Student: The target is Protein NrdI: MLIAYDSRTGNVRRFVRKLDAESVQIDDGLTVRQPFVVVTYTTGFGEVPKKVDDFLKVNGEHLVGVAASGNRNWGQSFARSADVIAERYGVPVICKFELSGTEQDVKQFMERVEELWPAGTLS
The starting nanobody, numbered sequentially along its chain, is: QLQLVESGGGLVQAGGSMRLSCAASGSSRADTMGWHRQAPGKQRELVAAIVGPHTRYDDSVKGRFTISRDNTKNTVYLQMNSLKVEDTAVYYCARTVINAYSTNRYWGQGTQVTVSS

This is the structural model for those sequences.
């Protein structure tokens, strides 16, 4: 499963580096033709970062799940960018985390990626 | 209450074709839908899965079986072509629902597929 991510303060990048998975940083003109999960941060009052929004307009047909970093001080707006993306593209929110995420956040993310795209009966 | 209703199983000659259907109320593009099978004396194994536009197949059925979804009917299909005696099994529809707080997996009751030589 490919992880496509964007990071402003380094928190998302640090979370993604804890994952044992192939990743790519979102950049202008990036095209993805395989299933991917997006990991993003949250801006303003729960807004999706513009770079992520633009990327998903082009690549969203391959999106299969979303995770986001946020700040729990925002209460119900915590990591709301994940909820916005999930509703818009019809995909599950697989993880919400603070800062660079805990060990439990990493474990939960990886387990849900496997359930989202199961390995099946591999021999 | 979420239910999976399978249909389309039965007896077919080797080399023949069969289409299984799974009606899954309330399913969405985000759900992982799949077909599993269990032959006598064997463990249940994944045959095919679909998430959004993406499909995955076990190597033993690749090129012969096709999974598809009709979101307007909330139905997942398994088209099985070039059937072999080894494809004889009970076929189960499965749905996995993920959100930020939980993961739930749902199974149908199964439908028998018997391939005769």
């Amino acid at each position: 499963m490919l992880i496509a991510y964007d990071s402003r303060t380094g928190n998302v990048r640090r979370f993604v580096r804890k994952l044992d998975a192939e990743s790519v940083q979102i950049d202008d003109g990036l095209t993805v033709r395989q299933p991917f999960v997006v990991v993003t941060y949250t801006t303003g009052f729960g807004e999706v970062p513009k770079k992520v929004d633009d990327f998903l307009k082009v690549n969203g047909e391959h999106l299969v799940g979303v995770a986001a970093s946020g700040n729990r001080n925002w209460g119900q707006s915590f990591a709301r960018s994940a909820d916005v993306i999930a509703e818009r593209y019809g995909v599950p929110v697989i993880c919400k985390f603070e800062l660079s995420g805990t060990e439990q956040d990493v474990k939960q993310f990886m387990e849900r990626v496997e359930e989202l795209w199961p390995a099946g009966t591999l021999s | 209450q979420l239910q999976l209703v399978e249909s389309g199983g039965g007896l077919v000659q080797a080399g023949g074709s069969m289409r299984l259907s799974c009606a899954a109320s309330g399913s969405s593009r985000a759900d992982t839908m799949g077909w599993h099978r269990q032959a006598p004396g064997k463990q249940r194994e994944l045959v095919a899965a679909i998430v959004g536009p993406h499909t995955r197949y076990d190597d033993s059925v690749k090129g012969r079986f096709t999974i598809s979804r009709d979101n307007t009917k909330n139905t997942v299909y398994l088209q099985m072509n070039s059937l072999k005696v080894e494809d004889t099994a009970v076929y189960y529809c499965a749905r996995t629902v993920i959100n930020a707080y939980s993961t739930n997996r749902y199974w149908g009751q199964g439908t028998q597929v018997t391939v005769s030589s």

Tutor: All structures and binding effects here are computed, not measured.

Student: The first design makes T32->P and P53->I in the binder. T32 hydrogen-bonds to the backbone of target L116, and P53 grazes target E61. Does predicted binding go down?

Tutor: No, it rises sharply, making this the incumbent, the design to build on and beat. P32 packs against target L116 and I53 against target E61. Better packing probably helps, though neither substitution can take sole credit.

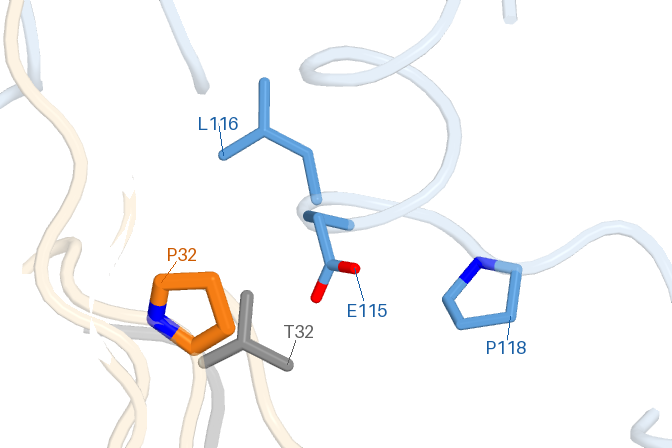
T32->P beside target E115, L116 and P118, with the old side chain gray, the new one orange and target residues blue. In every panel, a dashed line is a polar contact in that particular model; the discussion ignores those that don't recur across predictions.

Student: Binder H54 lies against target Q34, P35, H62 and W117, hydrogen-bonding to H62, while T96 meets target E115. Would you expect H54->L with T96->Y to loosen the hold?

Tutor: Yes, greatly, so the incumbent stays. No reliable pose emerges. Leucine cannot make histidine's side-chain hydrogen bond and tyrosine may crowd its neighbors, but both are guesses.

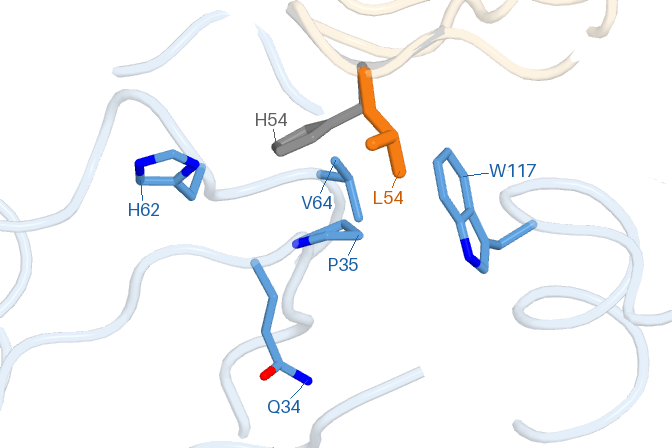
H54->L laid onto the incumbent's pose, with target Q34, P35, H62 and W117.

Student: Binder R29 hydrogen-bonds to the backbone of target Y89. A100 touches target K96 and bonds through its backbone to target V93 and R112. Do R29->E and A100->N make a weaker binder?

Tutor: Yes, far weaker in the prediction. E29 only brushes target G90, and N100 keeps just glancing contacts. Reversing the charge at 29 may be costly, but the two effects are not separated.

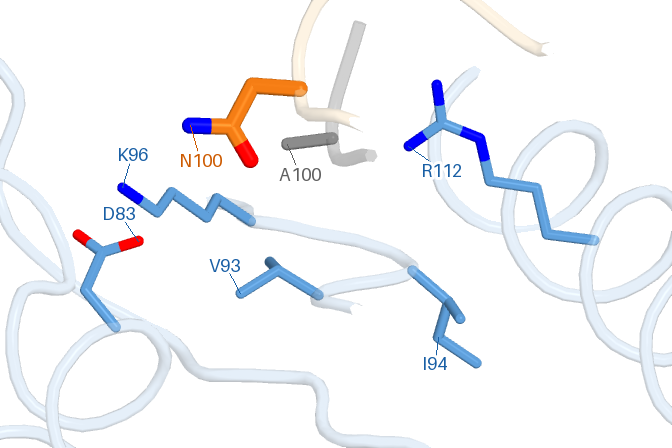
A100->N near target V93, K96 and R112.

Student: H54->S changes the histidine against target H62 and W117, and Y57->F a residue whose backbone pairs with target S123. Does this design retain, exceed or fall short of the incumbent's predicted binding?

Tutor: It falls short. The pose shifts, S54 only skims the histidine's site, and F57 has no lasting contact. Serine is probably too small to fill that space.

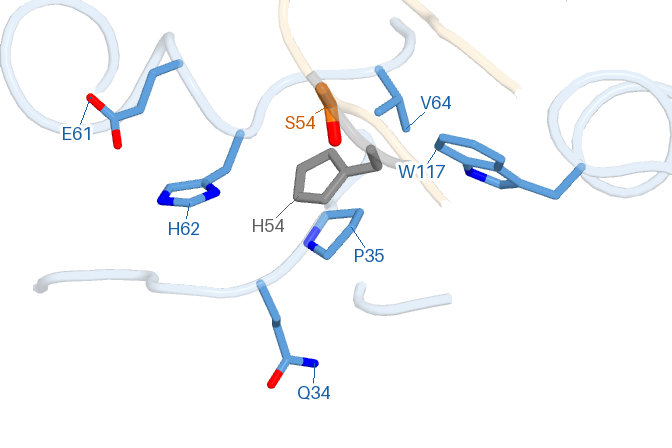
H54->S among target P35, H62 and W117.

Student: Binder R56 rests on target W117, P118, L122 and S123 and bonds to the P118 backbone. T103 touches target E115. After R56->K and T103->N, does binding drop?

Tutor: Yes, it is predicted to drop. N103 still meets E115, and K56 keeps the hydrogen bond but packs only against W117. A positive charge alone seems not to replace arginine's broad, flat tip.

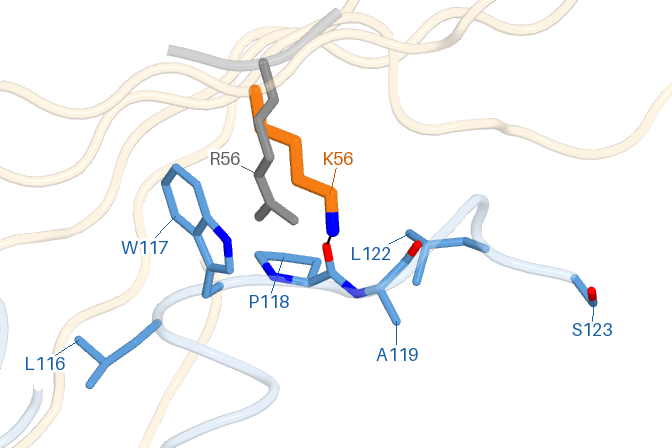
R56->K beside target W117, P118, L122 and S123.

Student: Binder V51 sits against target V64 and W117, while Y101 grazes target K96 and R112. Should V51->Y with Y101->E loosen the grip?

Tutor: Yes, the modelled grip is much looser, with no dependable pose. A tyrosine ring may not fit the hydrophobic spot that valine occupies, although the glutamate could contribute.

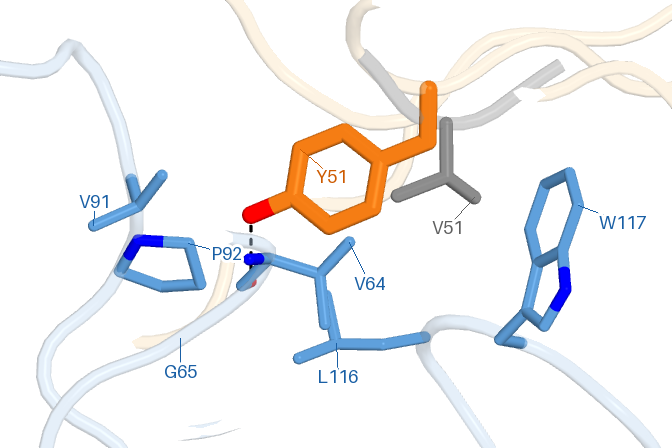
V51->Y near target V64, L116 and W117.

Student: Now A100->N comes with T103->V. The alanine contacts target V93, K96 and R112, and the threonine target E115. Is this a weaker binder?

Tutor: It is predicted to be stronger, in fact, and becomes the incumbent. N100 keeps the V93 backbone pairing, packs against target C95 and K96, and hydrogen-bonds to target Q108 and the K96 backbone. V103 touches both R112 and E115. The amide appears to suit these polar partners, which suggests that R29->E was the trouble in the earlier pairing.

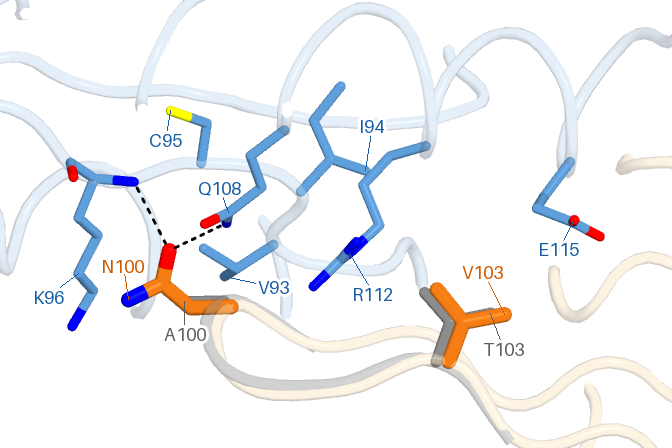
A100->N and T103->V with target C95, K96, Q108, R112 and E115.

Student: N100->A removes that amide, and H54->F replaces the histidine bonded to target H62. Does the pair match, exceed or fall short of the incumbent?

Tutor: Its computed binding falls short. F54 keeps the packing and adds target V64 but lacks the hydrogen bond, while A100 loses target C95 and Q108. Extra packing apparently cannot repay the lost polar contacts.

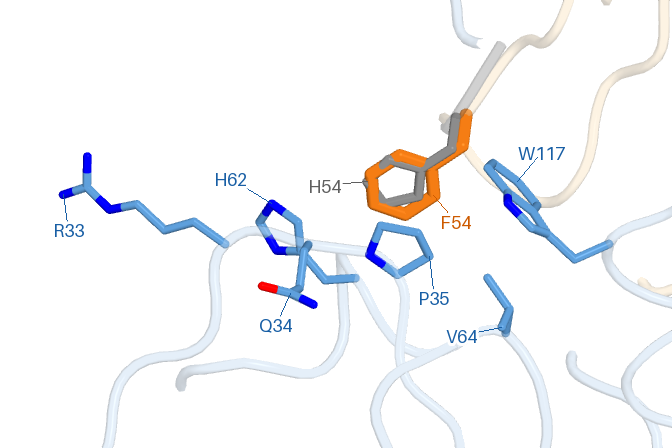
H54->F among target Q34, P35, H62, V64 and W117.

Student: Binder I53 leans on target E61, and Y57 pairs backbones with target S123. Does predicted binding decline with I53->L and Y57->P?

Tutor: Yes, steeply. L53 still meets E61, but P57 loses the pairing and the pose shifts. Proline has no backbone NH and restricts the chain's shape, making it the likelier cause.

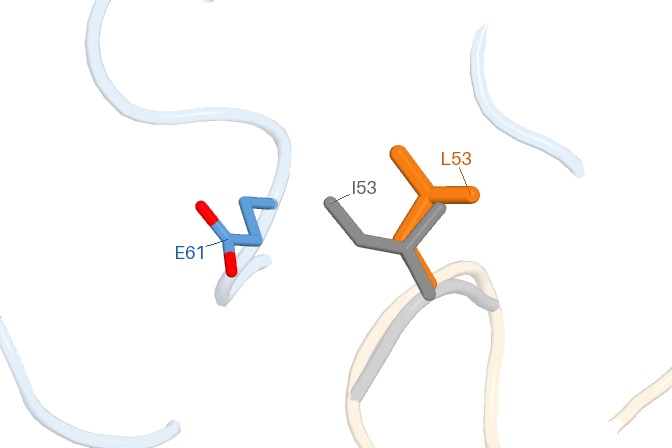
I53->L beside target E61, with the old binder laid onto the new pose.

Student: Binder R56 now bonds to the backbones of target P118 and L122, and N100 to target V93, K96 and Q108. Would you expect R56->I with N100->A to loosen the hold?

Tutor: Yes, by a lot. I56 packs against target W117, P118 and G120 without either hydrogen bond, and A100 gives up the bonds to K96 and Q108. Weakening two polar anchors together probably explains it.

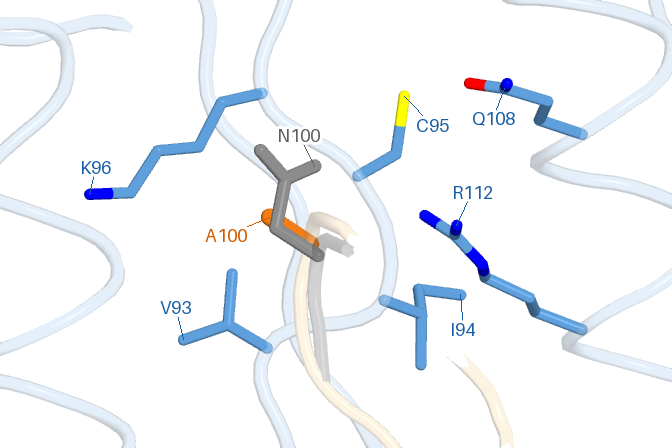
N100->A near target V93, C95, K96 and Q108.

Student: Binder S28 has no stable target contact, and R105 forms a salt bridge with target E115. Do S28->I and R105->Y weaken the binder?

Tutor: No, it is predicted to be stronger, and this is the new incumbent. Y105 both hydrogen-bonds to E115 and packs against it, which may outweigh the salt bridge. I28 still has no stable contact, but neighboring R29 gains contacts with target E87 and G90, so an indirect effect is possible.

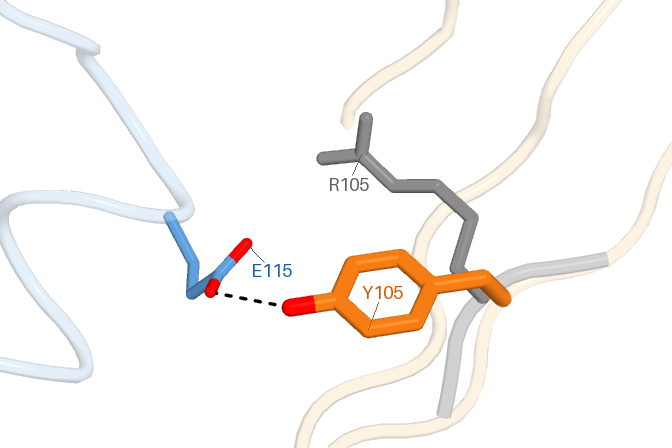
R105->Y beside target E115.

Student: I53->R changes the residue on target E61, and H54->K the ring on target Q34, P35, H62 and W117. Is the incumbent's binding retained, exceeded or missed?

Tutor: Missed by a wide margin, as modelled. R53 packs against E61 without a salt bridge. K54 still bonds to H62 but leaves Q34, and binder I98 loses target E115 and L116. Two long, positive side chains may unsettle the wider fit.

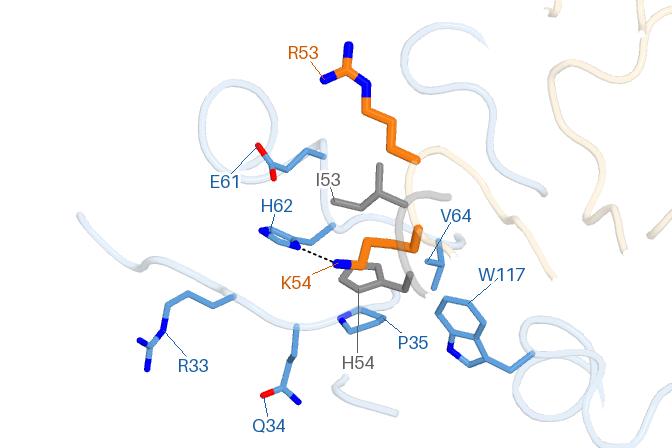
I53->R and H54->K with target Q34, E61, H62 and W117.

Student: Binder R56 spans target W117, P118, L122 and S123, while D58 brushes target T121 and L122. Does binding fall after R56->Y and D58->T?

Tutor: Yes, predicted binding falls heavily, and no trustworthy pose remains. A rigid ring may not reproduce arginine's reach to the target backbone, though the role of D58->T is unresolved.

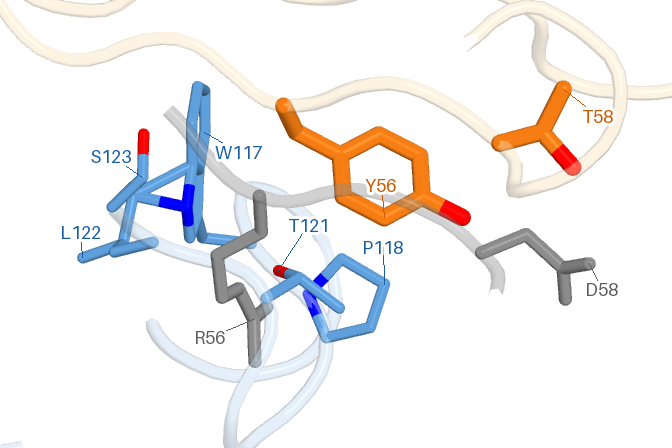
R56->Y and D58->T near target W117, P118, T121 and L122.

Student: R56->K alters that same arginine, this time with N99->L, where the asparagine lightly touches target V93 and R112. Should the hold slacken?

Tutor: Yes, the computed hold slackens severely, leaving no credible pose to inspect. Lysine accompanied a smaller loss before, so N99->L may add harm, perhaps by changing the loop's shape.

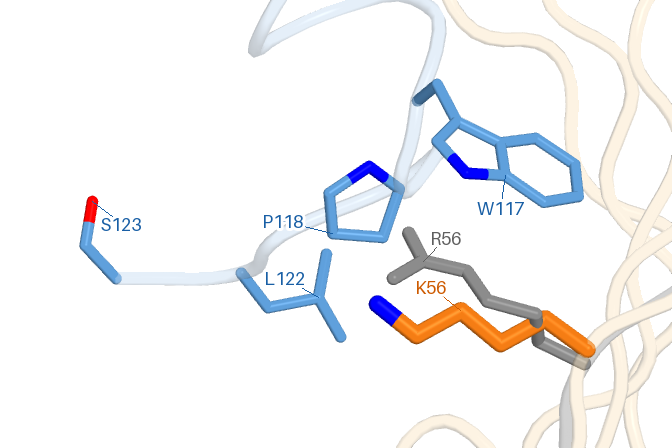
R56->K with target W117, P118, L122 and S123.

Student: Binder Y57 pairs backbones with target S123, and Y101 skims target R112. Do Y57->W and Y101->D give a weaker binder?

Tutor: Not weaker, just about equivalent in the prediction, so the incumbent stays. W57 keeps the pairing and D101 remains marginal. A backbone contact can plausibly tolerate a new side chain, provided the pose holds.

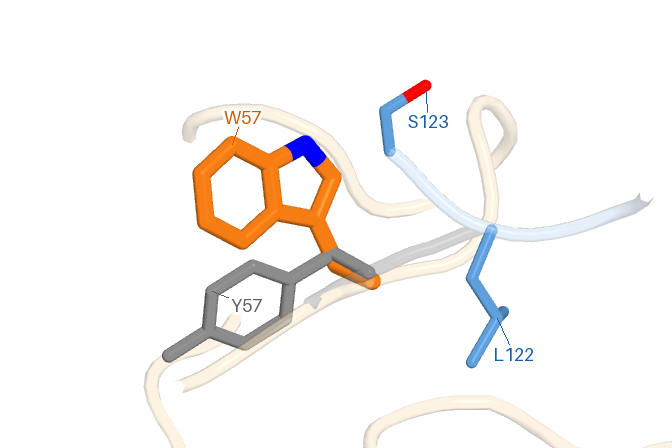
Y57->W beside target L122 and S123.

Student: Binder T96 now only grazes target E115, while N100 engages target V93, C95, K96 and Q108. Does T96->P with N100->K equal, beat or trail the incumbent?

Tutor: Its predicted binding trails far behind, with no settled pose. Lysine may be too long for the asparagine's site, or proline may distort the base of CDR3.

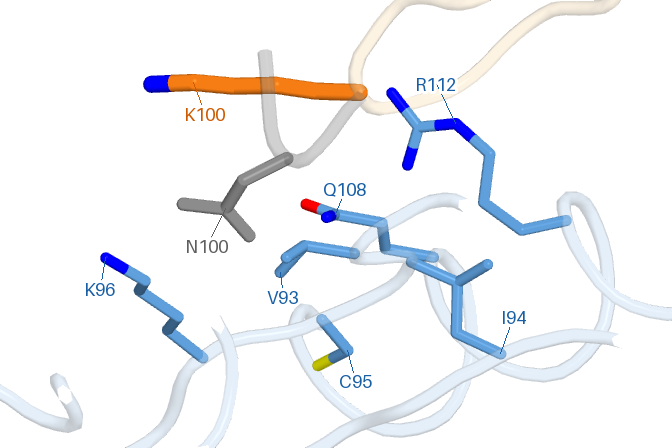
N100->K laid onto the incumbent's pose, with target V93, C95, K96 and Q108.

Student: Binder R29 bonds to the backbone of target E87 and touches target G90, and R56 bonds to that of target P118. Does binding go down with R29->H and R56->I?

Tutor: Yes, far down in the prediction. H29 keeps both contacts, but I56 retains only packing against target W117 and L122. The pose shifts, and binder H54 loses its bond to target H62. Position 56 looks the likelier source.

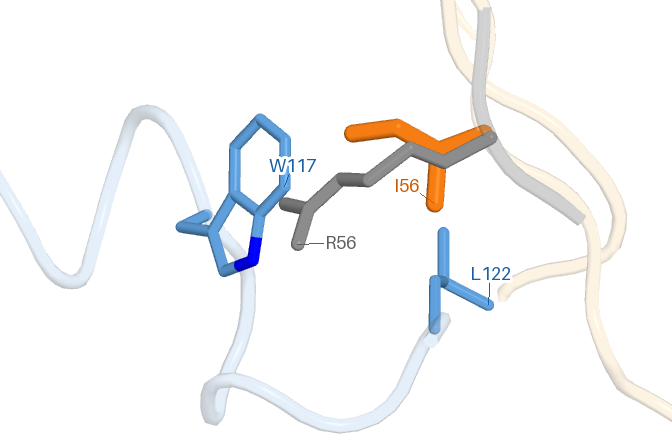
R56->I near target W117 and L122, with the old binder laid onto the new pose.

Student: R29->D changes the arginine at target E87 and G90, and I53->V trims the residue on target E61. Would you expect a looser hold?

Tutor: Yes, a looser one is expected. V53 still meets E61, but D29 loses the backbone bond and scarcely reaches G90. A short, negative side chain probably suits this spot near an acidic residue poorly.

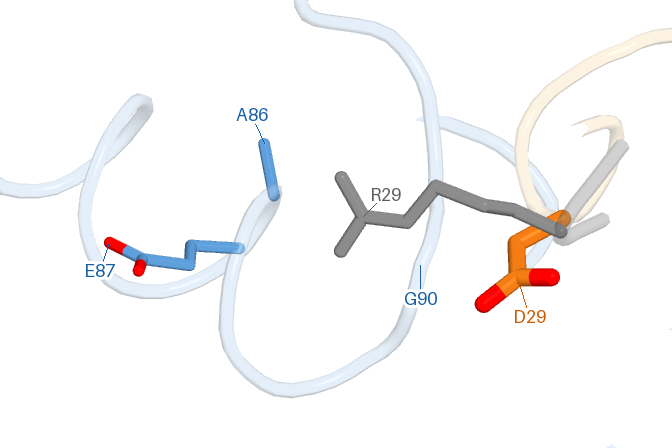
R29->D beside target A86, E87 and G90.

Student: Binder I98 nestles among target P92, R112, E115 and L116, and I53 touches target E61. Do I53->H and I98->W weaken the binder?

Tutor: Yes, it is predicted to be much weaker, with no convincing pose. Tryptophan may overfill the isoleucine's site, although H53 could share the blame.

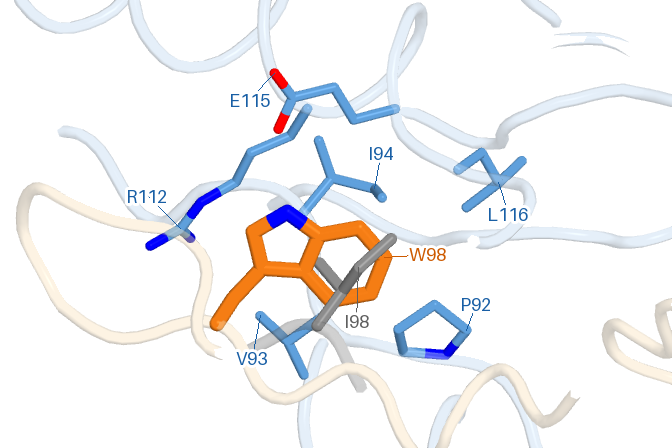
I98->W among target P92, R112, E115 and L116.

Student: Which design ranks best overall?

Tutor: The incumbent carrying S28->I, T32->P, P53->I, A100->N, T103->V and R105->Y. It is predicted to bind far better than the start, with a confidently modelled interface: QLQLVESGGGLVQAGGSMRLSCAASGSIRADPMGWHRQAPGKQRELVAAIVGIHTRYDDSVKGRFTISRDNTKNTVYLQMNSLKVEDTAVYYCARTVINNYSVNYYWGQGTQVTVSS

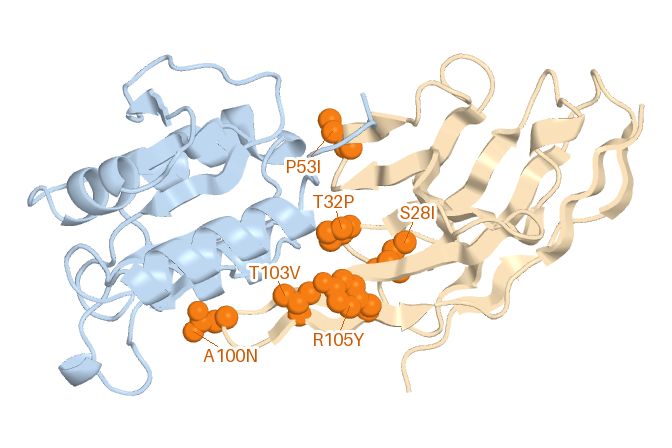
The whole final complex, with the target pale blue, the binder pale orange and side chains that differ from the start as orange spheres.

Student: What does this target want from a binder?

Tutor: Substitutions come in pairs here, so individual preferences are inferred. In CDR2, the predictions favor compact, hydrophobic V51 against target V64 and W117, H54 combining a ring with a hydrogen bond to target H62, and R56 reaching along the target's tail. I53 packs against target E61, and position 57 needs a backbone free to pair with target S123.

In CDR3, they favor aliphatic I98 and V103, a small amide at 100 for target K96 and Q108, and Y105 on target E115. In CDR1, they favor P32 against target L116 and R29 bonding to the target backbone.

They disfavor acids at binder position 29, large rings at 51 or 98, proline at 57, lysine at 100, and every replacement tried for H54 or R56.